Mutating an antibody against a bacterial thioredoxin domain

The target is a thioredoxin domain-containing protein from unclassified Betaproteobacteria. Its site combines a largely nonpolar helix face, a short loop and an exposed strand edge. All structures and binding outcomes here are computed predictions, with no affinity measurements behind them.

Target sequence: MGEALKRNDGLLVICLCAAWCYVCNDFQPVVARMALADGANRYLWLDIEDDAALADDIEIDNFPTFAVYRGGESLFFGVTRAQEGAVARTIAALAQSDARPIEVPEAVAKLPAALASATQSG

Starting antibody Fv: VH: QVQLQESGPGLVKPSETLSVTCTVSGGSISSSNYYWGWIRQPPGKGLEWIGSIYQGDVTYYNPSLKSRVTISVDTSKNQFSLKLSSVTAADTAVYYCARRRVYEDGKILEGDHNYFDHWGQGTLVTVSS VL: DIQMTQSPSTLSASVGDSVTITCRASQSINSVLAWYQQKPGKAPKLLIYKASSLQSGVPSRFSGSGSGTEFTLTISSLQPDDFATYYCQQYKTAPFTFGQGTKLEIK

Modelled complex:
Amino acid sequence: MGEALKRNDGLLVICLCAAWCYVCNDFQPVVARMALADGANRYLWLDIEDDAALADDIEIDNFPTFAVYRGGESLFFGVTRAQEGAVARTIAALAQSDARPIEVPEAVAKLPAALASATQSG
Amino acid sequence: QVQLQESGPGLVKPSETLSVTCTVSGGSISSSNYYWGWIRQPPGKGLEWIGSIYQGDVTYYNPSLKSRVTISVDTSKNQFSLKLSSVTAADTAVYYCARRRVYEDGKILEGDHNYFDHWGQGTLVTVSS
Amino acid sequence: DIQMTQSPSTLSASVGDSVTITCRASQSINSVLAWYQQKPGKAPKLLIYKASSLQSGVPSRFSGSGSGTEFTLTISSLQPDDFATYYCQQYKTAPFTFGQGTKLEIK
Repeated sequence: MGEALKRNDGLLVICLCAAWCYVCNDFQPVVARMALADGANRYLWLDIEDDAALADDIEIDNFPTFAVYRGGESLFFGVTRAQEGAVARTIAALAQSDARPIEVPEAVAKLPAALASATQSG
Repeated sequence: QVQLQESGPGLVKPSETLSVTCTVSGGSISSSNYYWGWIRQPPGKGLEWIGSIYQGDVTYYNPSLKSRVTISVDTSKNQFSLKLSSVTAADTAVYYCARRRVYEDGKILEGDHNYFDHWGQGTLVTVSS
Repeated sequence: DIQMTQSPSTLSASVGDSVTITCRASQSINSVLAWYQQKPGKAPKLLIYKASSLQSGVPSRFSGSGSGTEFTLTISSLQPDDFATYYCQQYKTAPFTFGQGTKLEIK
């Protein structure tokens, strides 16, 4: 966790979801498969209840919601279709060198640092 | 600490299915902290990644072999297995099982660790009449 | 598929020498590259990951460098134990492909 979050060569891709959501349950293996095939980016699955210490202050209206970062800067925060192709295209676009940081709620902007602190204590 | 040991048939006839099993000790095959993979090496040649499995059901296979490959898990025996169908002499190789580290709590599916830090000893499978 | 090409195919050197093995990718793999050592009849052993990070327990005479498409493994002050075959592996995009290997032989 901490090692992955300190590396800023690629994207940090966070999927915010819930275990009680059928769309999320069906989608989690899809994200895992994407990670198995993609060595350039780091993928994180956060459950809004099980990981409430990290996610509680993040307002989530629908699932799945992605937050994507490079070097700690927010590049994307929003709901996506729960489809591998849709997410892969978004990640590919954000991986381009011309992707620009966006403004996000403070809790979202701070999420990479919060994750780094949690794994350091391990 | 963790140890991986392959076992297999040694000899398989052409057109049949090659089956190799990896027994894991010193760790759990169901651990959210590890991906499990198969790599093969034809005698005197280089290494070819076959595929990986996570938590018993999420797989990714080399496209060159995808139509013939199945990787599966038996959690009760702490084992994972490779089946390769319709084999030919080109499938003669030493088959290695291997582990790669993921993220400690199993929530990050880190792609930047798709290298293998622990390997079994390998088992030679020869495809011959 | 990303092809990995190693050079040289065979390298002869003496104990105490420093050697460099090169690995080239057919397209950029950033720094997402590993190096392995393999001795006859044995499984490969991870030496370097992320192009330059030394795996725990590997002697510091091993070092890696490079990014993009060009990578090197350098072994300084060769020891008898270092005569083996070395493989690079890209792990940026599946299928995760290996170089064809470099055999380091004693002169």

Numbering runs sequentially along each chain, not by an antibody scheme. Antibody residues carry VH or VL, and unprefixed residues belong to the target.

In the starting model, VH Y35, VH V58 and VH Y60 cover the helix around L36. CDR-H3 follows the strand, making backbone hydrogen bonds to N41, Y43 and W45, while CDR-L3 bonds to the backbone of A37 and G39. Each variant is made from, and compared with, the best design so far, called the parent sequence.

The first variant is VH G111→N + VH H113→S. The glycine makes the backbone bond to N41, and the histidine grazes R7. Predicted binding is reduced, and the antibody cannot be placed reliably. A side chain may fit poorly where the glycine sits, though either mutation could be responsible.

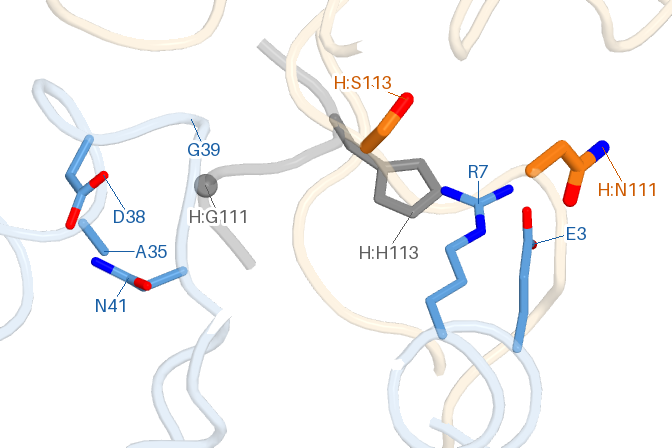
VH G111→N + VH H113→S overlaid on the parent's pose near R7 and N41, with old side chains gray, new ones orange and target residues blue. These views use one predicted model apiece and draw its polar contacts as dashes; only those that persist from model to model count as bonds in the text.

VH Y54→F + VH Y60→F removes two hydroxyls from CDR-H2. VH Y54 lightly touches A32 and L36, while VH Y60 rests against R33, L36 and A37. The variant ranks far worse and yields no dependable pose. Neither tyrosine shows a hydrogen bond to the target, so the contacts leave the loss unexplained.

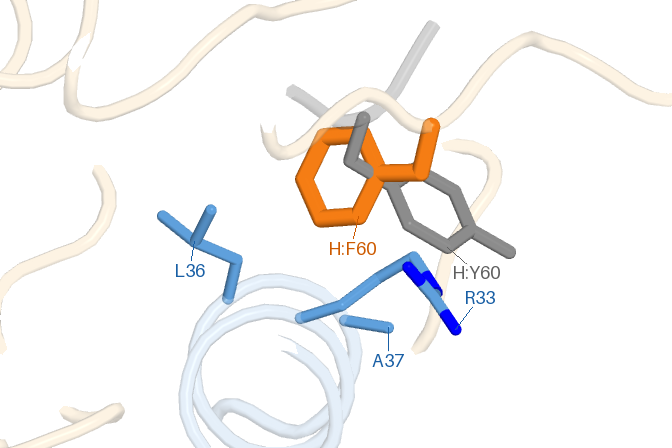
VH Y60→F beside R33, L36 and A37.

In VH R100→T + VH G111→L, an arginine that brushes L36 changes along with the glycine bonded to N41. The pair is predicted to destabilize the complex severely, leaving its geometry uncertain. Leucine may crowd the close backbone approach, but the lost arginine could also matter.

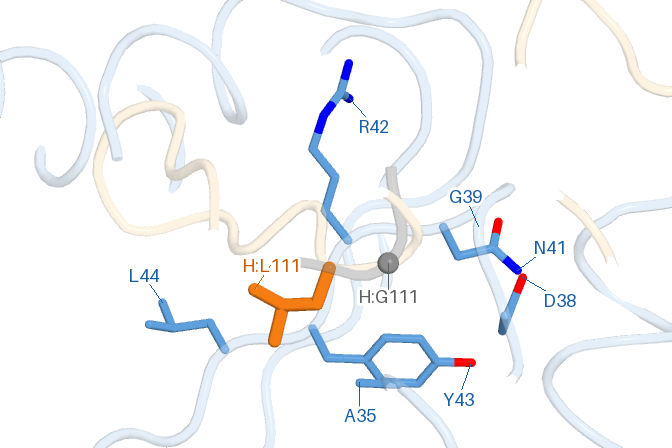
VH G111→L overlaid on the parent's pose near D38, G39 and N41.

VH L109→W + VH G111→Q enlarges that same glycine and a leucine that lies against A32 and bonds to the Y43 backbone. Predicted binding is greatly reduced, with no trustworthy pose. Every replacement of VH G111 has accompanied a loss, which suggests a need for glycine's size or flexibility, although none isolates it.

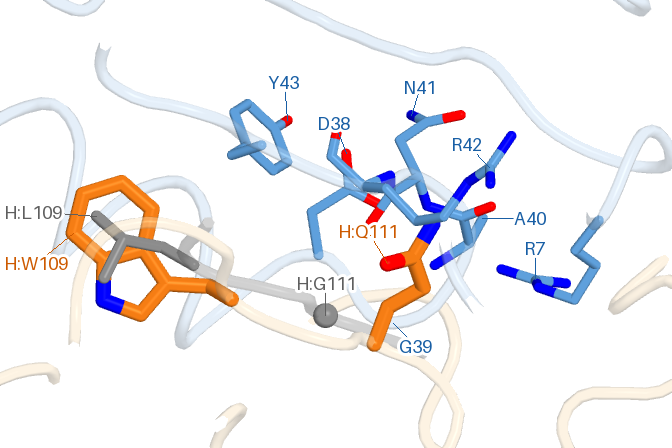
VH L109→W + VH G111→Q alongside N41, R42 and Y43.

VH Y60→L changes only the tyrosine covering R33, L36 and A37. This variant ranks better and becomes the parent sequence. Leucine keeps L36 and A37 but lets go of R33, and VH S52 takes over from VH V58 against L36. A compact aliphatic side chain probably fits this nonpolar end of the helix better than a ring.

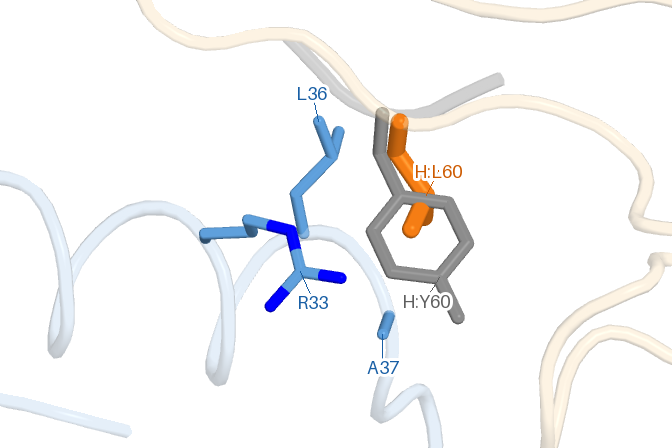
VH Y60→L with R33, L36 and A37.

VH K107→N + VL K92→W replaces a lysine in each chain. VH K107, initially paired with W45 and D51, has no steady contact in this parent, while VL K92 bonds to the G39 backbone and leans on A40. The result ranks worse. Tryptophan keeps those contacts and adds a backbone bond to A40, but asparagine only skims L44 and T119. Losing a possible salt bridge to D51 may outweigh the extra bond.

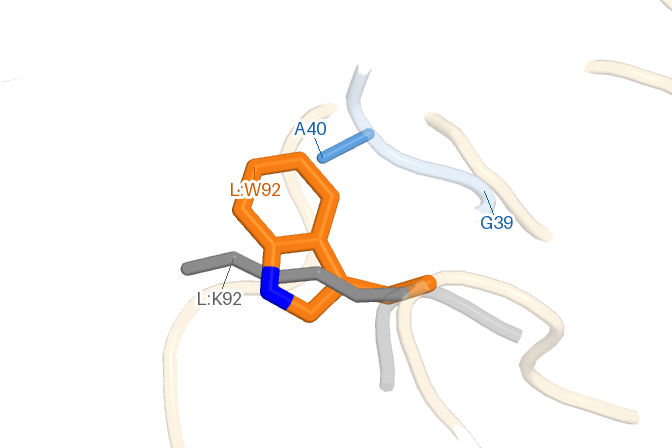
VL K92→W next to G39 and A40.

VH I108→M + VH L109→I exchanges hydrophobic residues along the strand, where the first rests on L44 and the second now just reaches R42. Predicted binding is essentially unchanged, so the parent stays. Methionine keeps L44, and isoleucine meets A35 and bonds to the Y43 backbone. The pose shifts, however, parting VH S52 from L36 and VH Y54 from A32, which may cancel the gains.

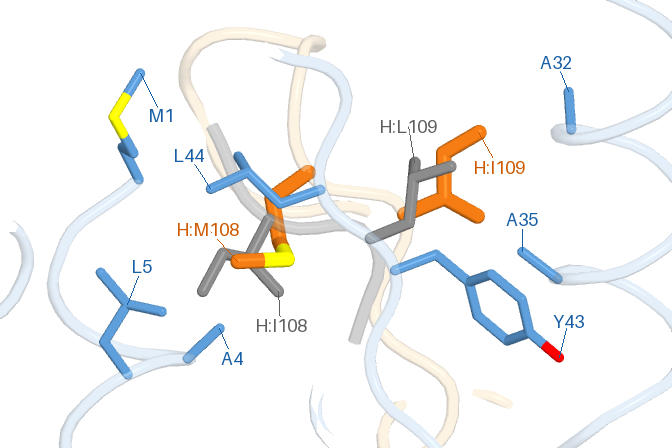
VH I108→M + VH L109→I among A32, A35, Y43 and L44.

VH L109→F puts a ring in place of the leucine that grazes R42. It ranks about the same and is not kept. Phenylalanine contacts A32, A35 and Y43 and bonds to the Y43 backbone, and VH K107 regains its bond to W45. VH Y54 loses A32, though, so the ring may partly be taking over surface that was already covered.

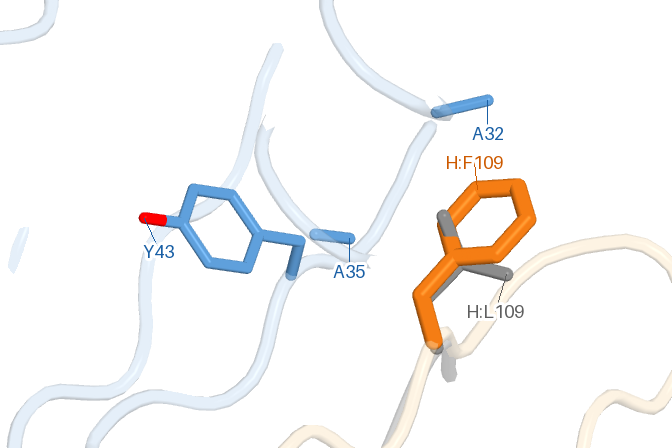
VH L109→F beside A32, A35 and Y43.

VH V58→I adds one carbon to a side chain seated on P29, A32 and R33. Predicted binding hardly changes, and the valine stays. In a shifted pose, isoleucine misses P29, while VH Y54 moves from A32 to L36 and VH S52 loses L36. The extra bulk seems simply to rearrange the packing.

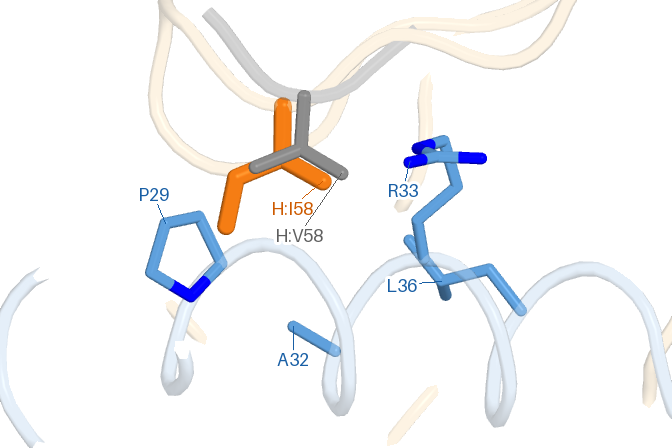
VH V58→I near P29, A32, R33 and L36.

VH V58→D + VH H113→E introduces two acids, replacing that helix-facing valine and a histidine with no persistent contact. This variant ranks far worse, and its placement is unreliable. Burying a charge against P29 and A32 is a plausible cost even with R33 nearby, though the glutamate may contribute.

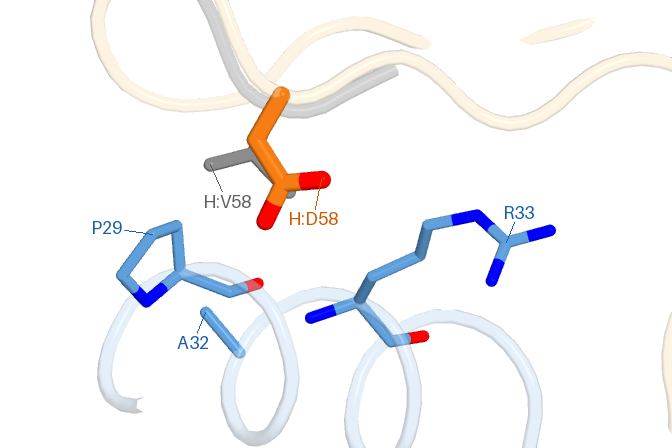
VH V58→D overlaid on the parent's pose by P29, A32 and R33.

VH I108→W + VL T93→Y brings aromatic rings to positions that rest on L44 and brush A37, respectively. The combination is predicted to destabilize the complex. No clear pose emerges, so crowding by one or both rings is only a guess.

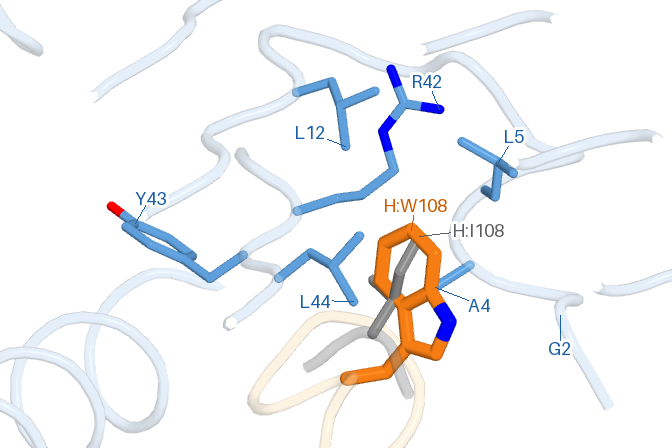
VH I108→W near L5, R42, Y43 and L44.

VH Y35→V + VH E104→K shrinks a CDR-H1 tyrosine lying on L36 and reverses a CDR-H3 charge that has no steady partner. Predicted binding is improved, and both mutations enter the parent sequence. Valine only grazes L36, and lysine finds no lasting contact. As the pose shifts, VH Y54 moves from A32 to L36, VH S52 leaves L36 and VH V58 leaves P29. Easier seating on the helix or attraction to this acidic target might help, but the contacts do not settle it.

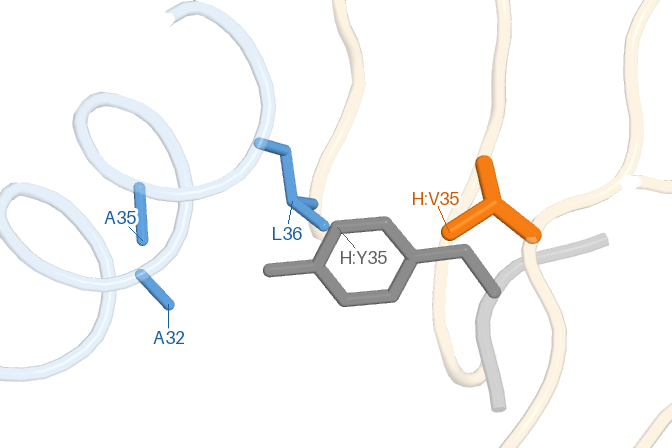
VH Y35→V with A32, A35 and L36.

In VH I108→L + VH L109→F, the outgoing isoleucine now sits loosely by L5, Y43 and L44, while the outgoing leucine contacts A35 and bonds to the Y43 backbone. The variant ranks better and is carried forward. VH L108 settles onto L44, and VH F109 spans A32, A35 and L36 while keeping the backbone bond. Fuller nonpolar packing is a likely reason. Since phenylalanine alone was neutral in an earlier parent, the gain may depend on its new neighbor or on the intervening mutations.

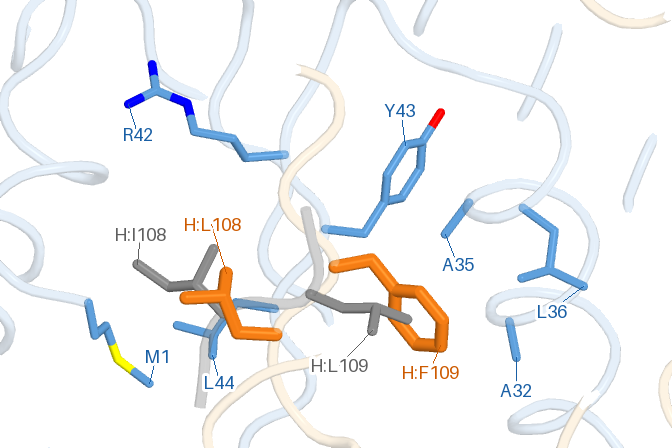
VH I108→L + VH L109→F among A32, A35, L36, Y43 and L44.

VL K50→H replaces a CDR-L2 lysine that sits close to another positive charge, R7. Predicted binding is reduced. Histidine makes no stable contact, and VH E110 loses its packing against R42. The lysine may help position CDR-H3, a role that could outweigh the apparent repulsion.

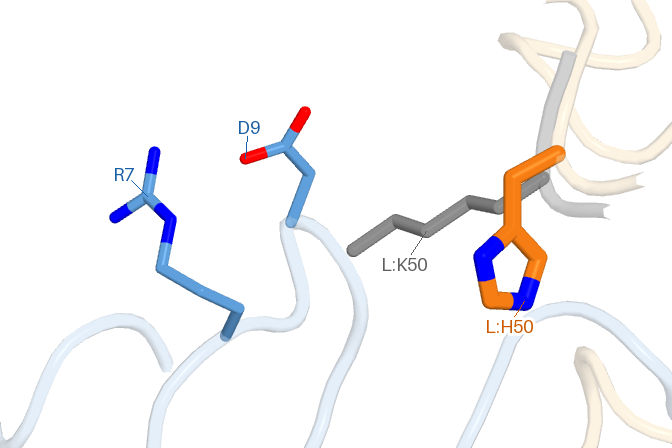
VL K50→H near R7 and D9.

VH V58→I + VH Y103→L alters the valine, again on P29, A32 and R33, and a tyrosine with no consistent contact in this parent. The pair ranks worse. Isoleucine keeps P29 and R33 but loses A32, and leucine finds no partner. Because VH V58→I alone was neutral earlier, the tyrosine may support the loop's shape, or this parent may have less room for isoleucine.

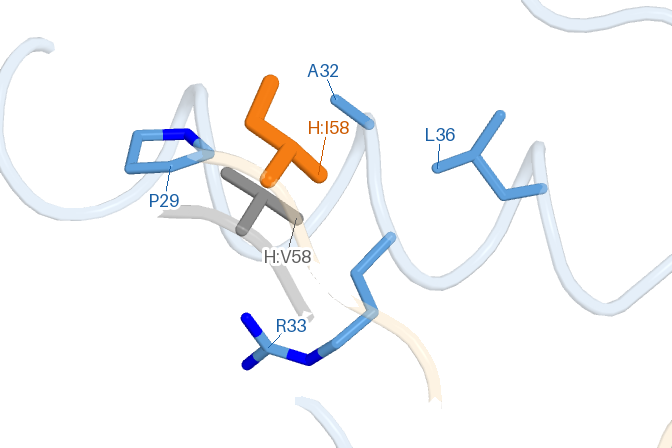
VH V58→I beside P29, A32, R33 and L36.

The best design carries VH Y35→V + VH Y60→L + VH E104→K + VH I108→L + VH L109→F, with VL unchanged. It ranks far better than the start, and its interface is modelled with confidence.

Final sequence: VH: QVQLQESGPGLVKPSETLSVTCTVSGGSISSSNYVWGWIRQPPGKGLEWIGSIYQGDVTLYNPSLKSRVTISVDTSKNQFSLKLSSVTAADTAVYYCARRRVYKDGKLFEGDHNYFDHWGQGTLVTVSS VL: DIQMTQSPSTLSASVGDSVTITCRASQSINSVLAWYQQKPGKAPKLLIYKASSLQSGVPSRFSGSGSGTEFTLTISSLQPDDFATYYCQQYKTAPFTFGQGTKLEIK

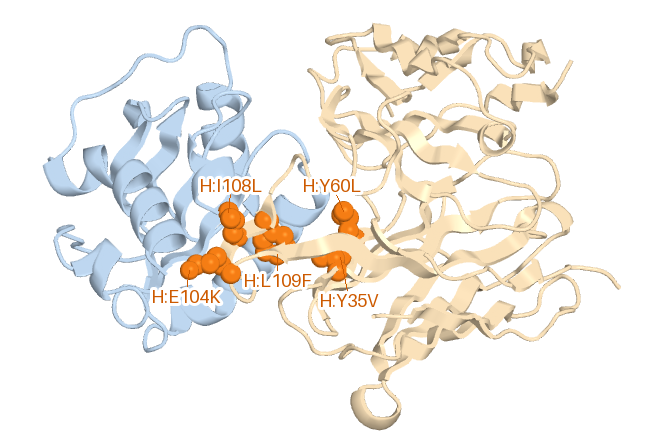
The whole final complex, with the target pale blue, the antibody pale orange and side chains that differ from the start as orange spheres.

Against this target, the predictions favor well-fitted nonpolar cover for the helix: a small branched VH V58 on P29, A32 and R33, aliphatic VH V35 and VH L60 around L36, and aromatic VH Y54 and VH F109 across A32 and L36. Along the strand, they favor a medium-sized hydrophobic residue such as VH L108 on L44, with backbone bonds from VH K107, VH F109 and VH G111 to W45, Y43 and N41. Salt bridges from VH K107 to D51 and VH D112 to R7 flank this pairing, while CDR-L3 holds the backbone at A37 and G39.

The predictions argue against replacing VL K50 with histidine merely to relieve a like-charge pairing. They also discourage a side chain at VH position 111, an acid at VH position 58 and tryptophan at VH position 108 or 109, although those warnings rest on paired mutations.